Mutating a Minibinder Against a DUF427 Domain Protein

The target is a DUF427 domain-containing protein from Gammaproteobacteria, with the sequence: MSHLCIRLINSDELLVSADAGQVQQIEGNYYIHPDCIDKDKFETSDRIYNCPVKGTSYWVDVKTKRGYLNDICWVYPDPLPDYRHIAGWYGFYPEQRKYEIEI

The starting design is a 69-residue minibinder: QPRKRMSEEDIEELARFRREALAKGLPMPPGYYSNLEAYRKALEEAVKTGKPPDLSKVPKLDPPPPPPP

Computed backbone of the complex, before any changes:
Amino acid sequence: MSHLCIRLINSDELLVSADAGQVQQIEGNYYIHPDCIDKDKFETSDRIYNCPVKGTSYWVDVKTKRGYLNDICWVYPDPLPDYRHIAGWYGFYPEQRKYEIEI
Amino acid sequence: QPRKRMSEEDIEELARFRREALAKGLPMPPGYYSNLEAYRKALEEAVKTGKPPDLSKVPKLDPPPPPPP
Repeated sequence: MSHLCIRLINSDELLVSADAGQVQQIEGNYYIHPDCIDKDKFETSDRIYNCPVKGTSYWVDVKTKRGYLNDICWVYPDPLPDYRHIAGWYGFYPEQRKYEIEI
Repeated sequence: QPRKRMSEEDIEELARFRREALAKGLPMPPGYYSNLEAYRKALEEAVKTGKPPDLSKVPKLDPPPPPPP
């Protein structure tokens, strides 16, 4: 894999464009380097998941041309030590009804 | 349907409380939660008392919870 894009299915809007060095795949999920995330569009919410293995993550919403999408991805800002390599990276499910991952 | 946005300052403050609690051997109860203020208060109380965080009164997610990350 040399490049990854995440694109909204219904509107074809591009959410993420990342090079291979800006992507990690962990437990089937894609983690995207924060430099690929438009902070004007992606907003970290107060919806929290406490993972016993990775630590505390926050769900992230995104502003799109057609409105807000809730819980489109997540982030671990301060993961447990074994997962420090994903600190600040944005996690995306590989299969999701709202977007398509293009490799 | 924008939700309450977490500032970087809010996130860092919660991270400090979590680290303090973990350093005292007080692990974070697993699960899905919402309401920043209730969550923060539970962590503060755990740090003060040395007792495990009581997240039972922190509101859970209202819509069906998304799959675990």

The site centers on target residues E43 to N50, which offer backbone hydrogen bonds to the binder's N-terminal loop and short strand. Binder helix 1 lies against target Y58, P77 and D78, helix 2 meets target I48 and N50, and a proline-rich tail covers target Y49, W59 and W74.

All structures and changes in binding here are computed, not measured. Each mutant is built on and compared with the baseline, the best design so far.

Mutant 1. I11→G + R18→Q + N35→Q is predicted to bind much worse. In helix 1, I11 originally rests against target T44, Y58 and P77, while R18 and N35 only graze the surface. Glycine removes that nonpolar side chain and may loosen the helix, but the mutant cannot be placed reliably, so its contacts are unknown.

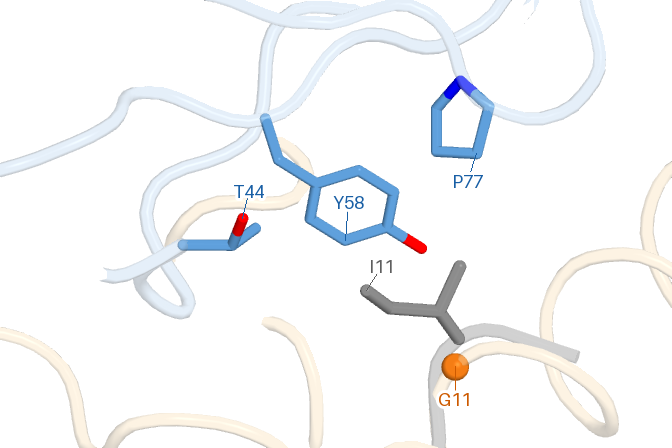
I11→G laid onto the baseline pose, with the old side chain gray, the new residue orange, and target T44, Y58 and P77 blue. Only one of the repeated predictions is pictured each time, with dashes for its possible hydrogen bonds; some don't hold up in repeat predictions, and the text doesn't count them.

Mutant 2. R5→Y + G31→Q + N35→H ranks far lower. In the baseline, R5 forms a salt bridge with target E43, and strand residue G31 pairs with the backbone of target N50. Tyrosine lacks the charge and glutamine may crowd the strand, though no dependable model of the complex is available to check.

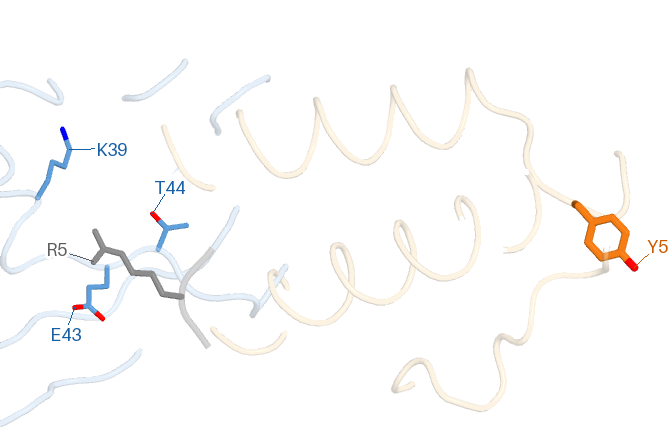
R5→Y laid onto the baseline pose, near target K39, E43 and T44.

Mutant 3. L14→H + D62→P + P65→N is predicted to bind better and becomes the baseline. H14 keeps leucine's packing against target Y58 and adds a hydrogen bond to it. In the tail, P62 turns a glancing contact with target R47 into a backbone hydrogen bond, N65 brushes target Q96, and P64 settles on target W59. Either the new bonds or a stiffer tail could be responsible.

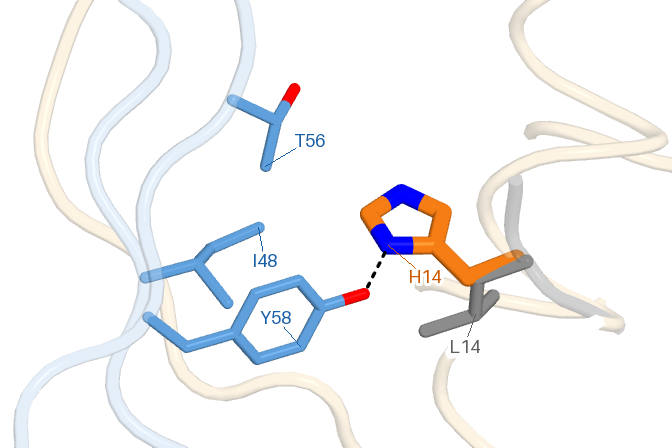
L14→H with target I48, T56 and Y58.

Mutant 4. Y32→Q + P67→A comes out ahead in the prediction, and both mutations are kept. On the strand, Y32 lies against target Y49 and W59; Q32 stays against W59 and hydrogen-bonds to it. A67 makes a backbone bond to target Y93, which proline only skimmed, and P69 gains contacts with target W59 and Y76. These gains apparently outweigh a lost salt bridge between binder R18 and target D78.

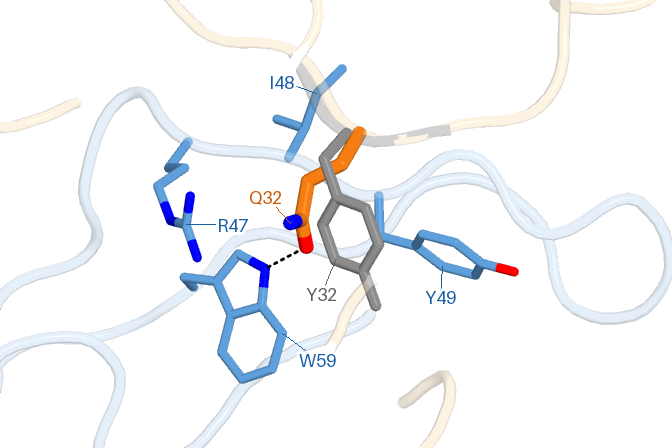
Y32→Q with target R47, I48, Y49 and W59.

Mutant 5. R18→K + P68→Q is predicted to bind far more weakly. K18 trades arginine's hydrogen bond to target Y58 for one to target T56. Q68 stays on target Y49 and bonds to it and to target N29, but binder P64 and P66 lose their packing on target Y49 and Y93. The added polar bonds may be poor compensation for a displaced tail.

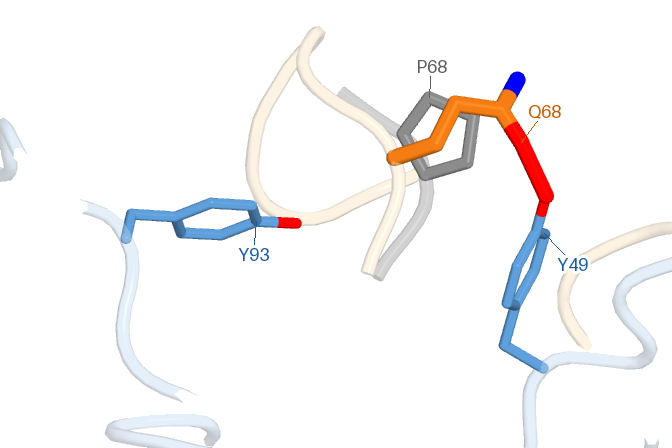
P68→Q with target Y49 and Y93.

Mutant 6. With E20→A + L36→K, predicted affinity is higher, and the pair joins the baseline. Position 20 has no lasting target contact before or after. In helix 2, L36 touches target D46, I48 and Y58, whereas K36 concentrates on D46, adding a backbone hydrogen bond. A positive side chain plausibly suits this acidic spot. Binder R18 also regains its salt bridge to target D78.

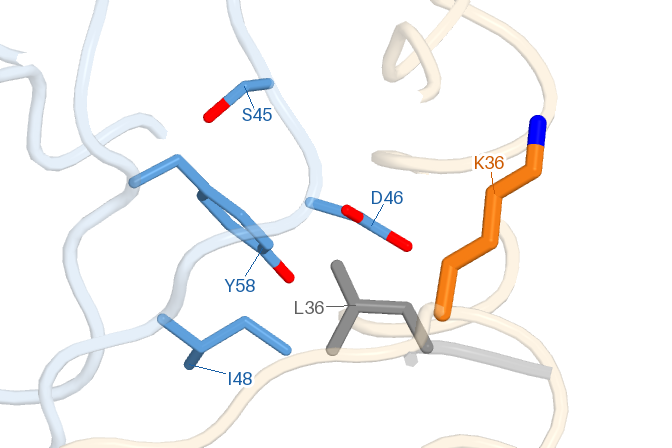
L36→K with target S45, D46, I48 and Y58.

Mutant 7. G31→L + Y39→L falls far behind in the prediction. L31 loses glycine's backbone pairing with target N50. L39, in helix 2, still touches target I48 but gives up tyrosine's packing and hydrogen bond to N50. Releasing that target residue from two sides probably explains the drop.

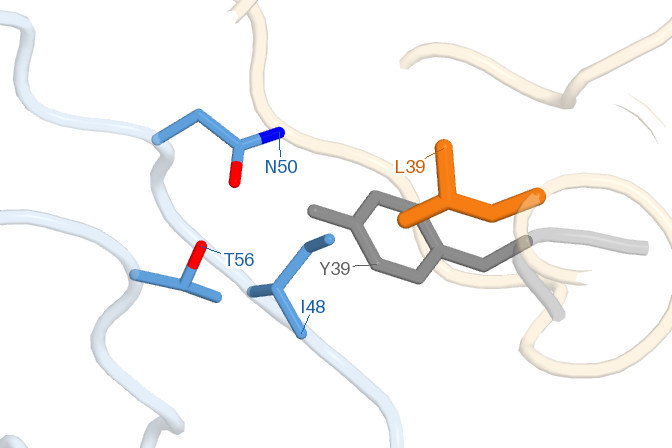
Y39→L with target I48, N50 and T56.

Mutant 8. R3→Y + G31→F ranks much lower. In the N-terminal loop, Y3 relieves a like-charge approach to target R47 but replaces the salt bridge to target D71 with a hydrogen bond. F31 retains the pairing with target N50, yet binder Q32 and N35 lose bonds to target W59 and D46, suggesting that the bulky ring disturbs the strand.

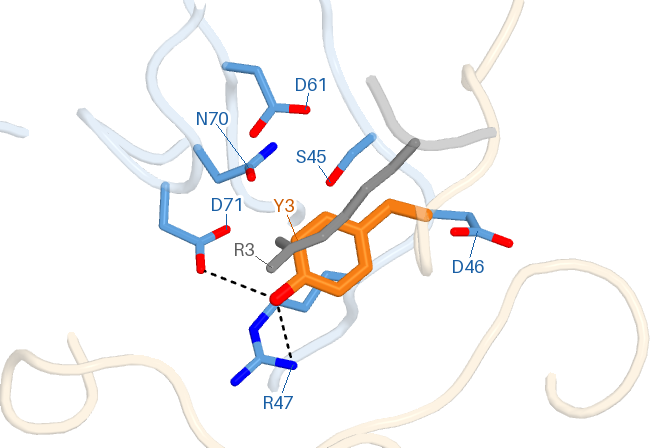
R3→Y with target S45, R47, N70 and D71.

Mutant 9. R18→Q + P30→A + Y33→W is predicted to bind much worse. Q18 loses the salt bridge to target D78, and A30 keeps little of proline's contact with target P52. W33 lies against target Y49 and W59, while the backbone pairing with target I48 passes from binder position 33 to S34. The strand appears to slip out of register.

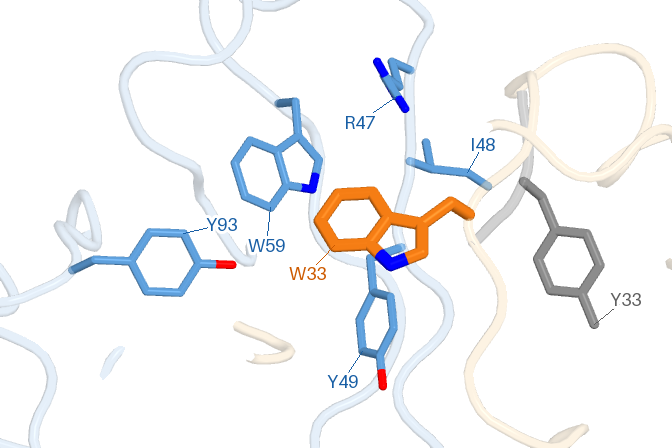
Y33→W with target I48, Y49 and W59, the old binder laid onto the new pose.

Mutant 10. For K4→N + Y39→H + P64→L, predicted affinity is far lower. N4 keeps the backbone pairing with target D46 and adds a hydrogen bond, while L64 touches the same residues as proline. H39 holds target I48 but loses target N50, the clearest loss among the three mutated positions.

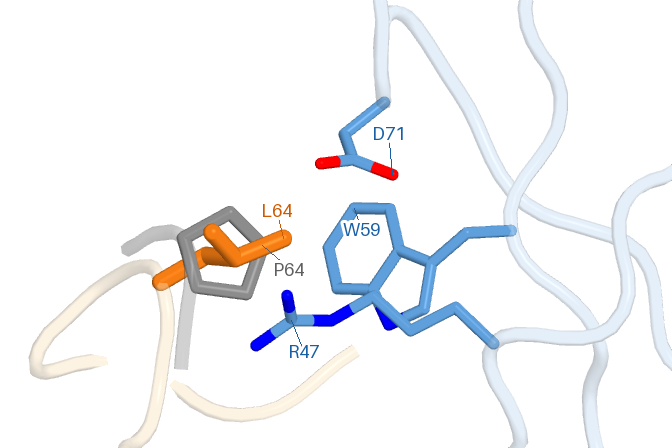
P64→L with target R47, W59 and D71.

Mutant 11. R18→F + L22→F is predicted to bind much more weakly. The two helix 1 rings meet target G55 and L80, respectively, but arginine's contacts with target T56 and D78 disappear, as does the bond from binder H14 to target Y58. Nonpolar packing seems a poor substitute here.

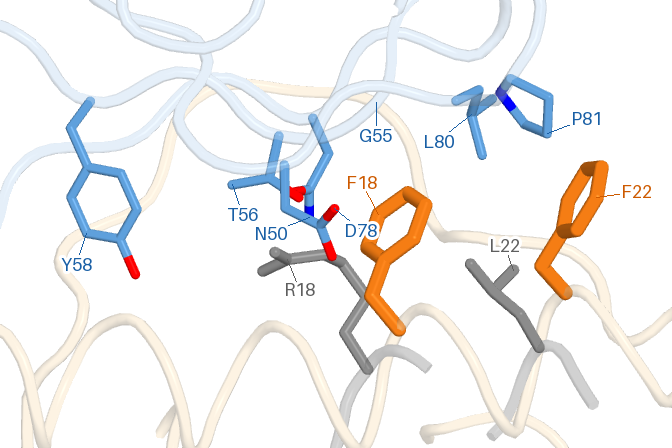
R18→F + L22→F with target G55, T56, Y58, D78 and L80.

Mutant 12. Y39→F + P69→I ranks lower. F39 preserves the packing on target I48 and N50 but has no hydroxyl to bond with N50. I69 keeps the terminal proline's contacts and adds target Y93, although binder P68 leaves target Y49. The retained ring packing may be why this loss is milder than those involving leucine or histidine at 39.

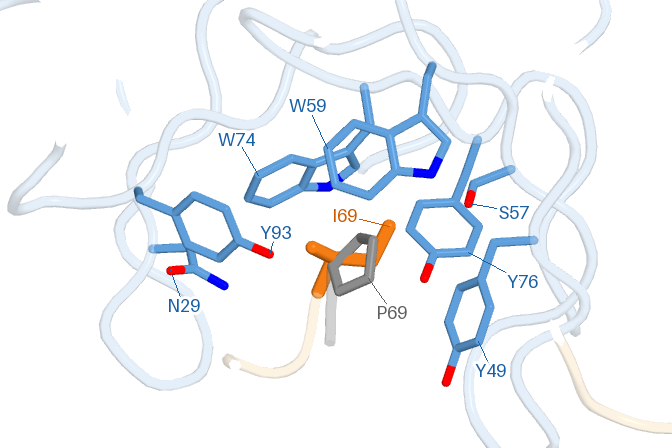
P69→I with target Y49, W59, W74 and Y93.

Mutant 13. K4→H + M6→F comes out far behind in the prediction. Both loop positions keep their backbone bonds, to target D46 and T44 respectively, but F6 loses methionine's packing on T44. A rigid ring may fit less well than a flexible chain, and binder R18 and P30 also lose packing farther away.

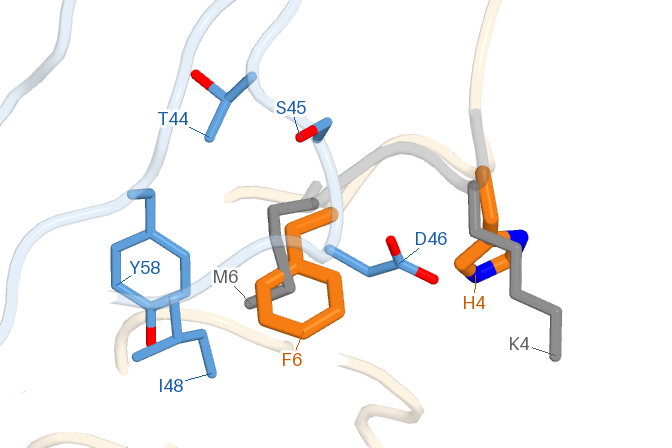
K4→H + M6→F with target T44, S45, D46 and Y58.

Mutant 14. P2→N + G31→S + N35→L ranks about the same, and the baseline stands. N2 gives up proline's contact with target Y68. The small S31 preserves the pairing with target N50, and L35 stays paired with target D46 while adding packing there and on target I48 and Y58. Gains and losses may cancel.

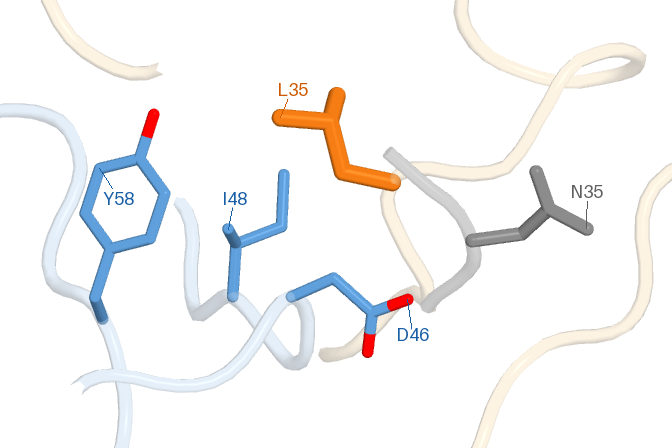
N35→L with target D46, I48 and Y58.

Mutant 15. Q1→I + R18→S + L22→I is predicted to bind worse. I1 keeps the backbone bond to target N70, and position 22 remains at the fringe of target L80. S18 is too short to reach target T56 or D78 as arginine does, making it the likeliest cause.

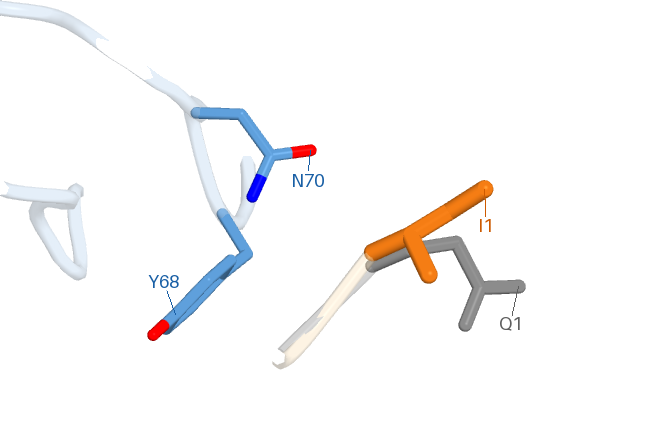
Q1→I with target Y68 and N70.

Mutant 16. R3→K + R5→I + R18→Y has much lower predicted affinity. The three arginines form salt bridges with target D71, E43 and D78, respectively, and all are lost. Instead, K3 makes a backbone bond to target E43, I5 contacts target F42, E43 and Y90, and Y18 meets target L80. These contacts apparently cannot replace the charge pairs.

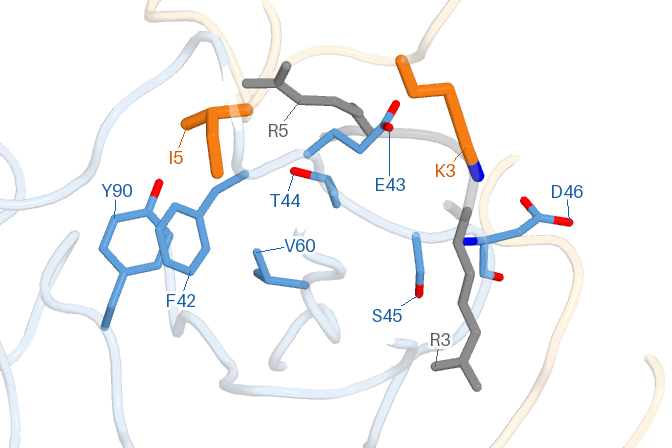
R3→K + R5→I with target F42, E43 and Y90, the old binder laid onto the new pose.

Mutant 17. R18→E + Y39→W + P68→Q ranks far lower. E18 bonds to target T56 but now carries the same charge as target D78, arginine's former partner. W39 covers target I48 and N50 without tyrosine's hydrogen bond. Q68 adds a bond to target Y49, seemingly too little to offset these losses.

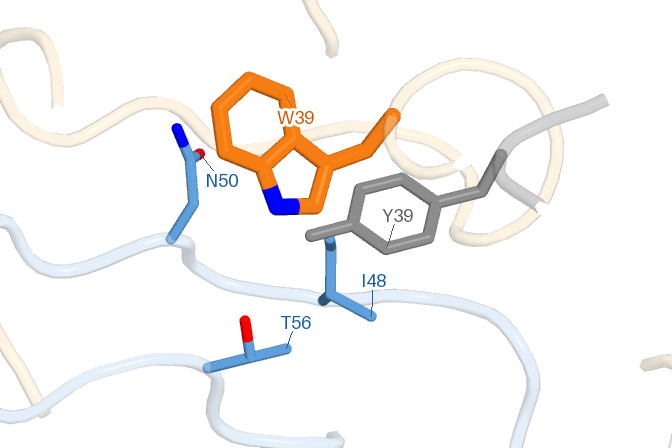
Y39→W with target I48, N50 and T56.

Mutant 18. I11→V + M28→Y is predicted to bind far more weakly. V11 keeps target P77 and adds target Y58. Loop residue M28 touches only target N50, whereas Y28 also reaches target C51, P52, G55 and T56, with new hydrogen bonds. Binder R18, P29 and P30 lose contacts, perhaps through crowding, but the contacts do not clearly explain so large a drop.

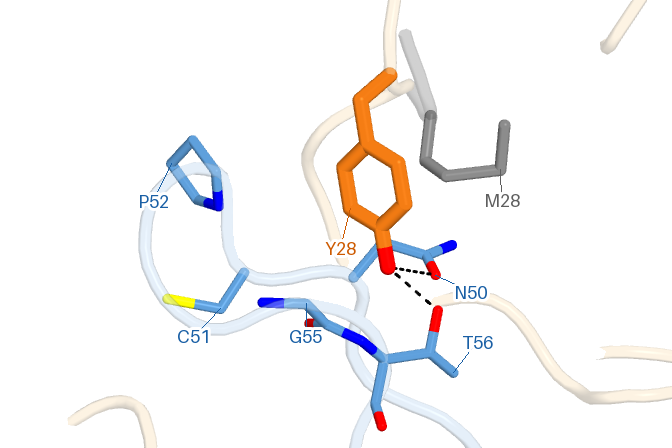
M28→Y with target N50, C51, P52, G55 and T56.

Mutant 19. P2→G + R19→Y + N65→Q is predicted to bind much worse. G2 leaves target Y68, and Q65 draws back from target Y93. In helix 1, Y19 still touches target D78 but cannot form arginine's salt bridge. Since mutant 14 loses the same position 2 contact without net cost, the missing charge is a stronger suspect.

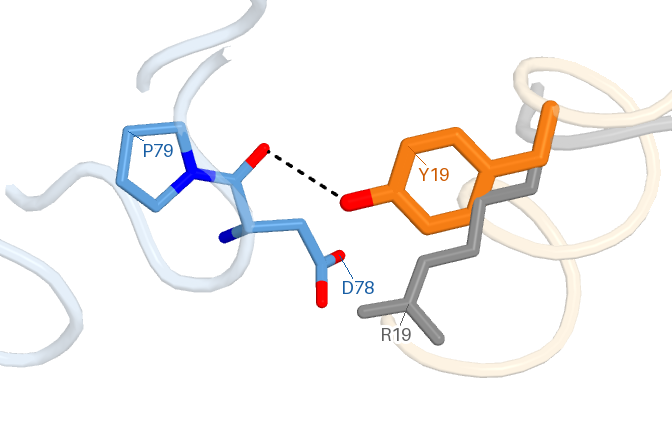
R19→Y with target D78 and P79.

The best design is mutant 6, which ranks far higher than the start and carries L14→H + E20→A + Y32→Q + L36→K + D62→P + P65→N + P67→A. Its sequence is: QPRKRMSEEDIEEHARFRRAALAKGLPMPPGQYSNKEAYRKALEEAVKTGKPPDLSKVPKLPPPNPAPP

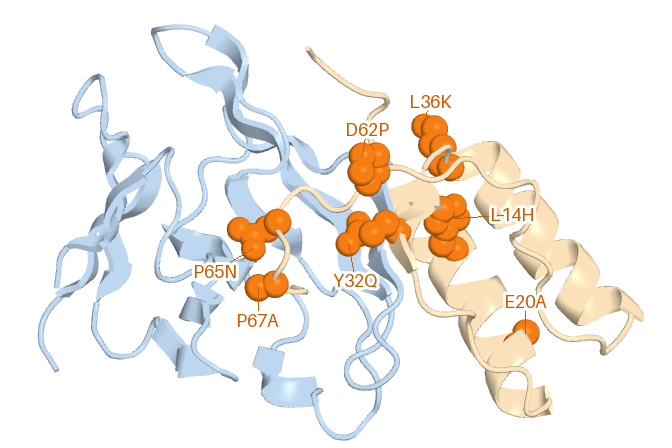
The final complex, with the target pale blue, the binder pale orange and the mutated side chains as orange spheres.

The predictions favor a binder that pairs its backbone with target T44, D46, I48 and N50, here through binder M6, K4, N35, Y33 and G31. Because the mutations come in groups, individual side-chain preferences are inferences. Position 31 appears to need a small residue, glycine or serine, and methionine suits positions 6 and 28. Tyrosine at 39 is the only residue tried there that both packs against target N50 and hydrogen-bonds to it.

Around this core, the predictions favor positive charge facing the target's acidic residues: binder arginines at 3, 5, 18 and 19, and lysine at 36. Binder H14 and Q32 offer hydrogen bonds to target Y58 and W59, while tail prolines at 62, 64, 68 and 69 follow target R47 and the aromatic patch of Y49, W59 and W74. The changes to avoid are bulky residues at 31, aromatic rings in place of the methionines or these arginines, tryptophan at 33 and glycine at 11. New contacts tend not to raise predicted affinity when they come at the expense of the backbone pairing.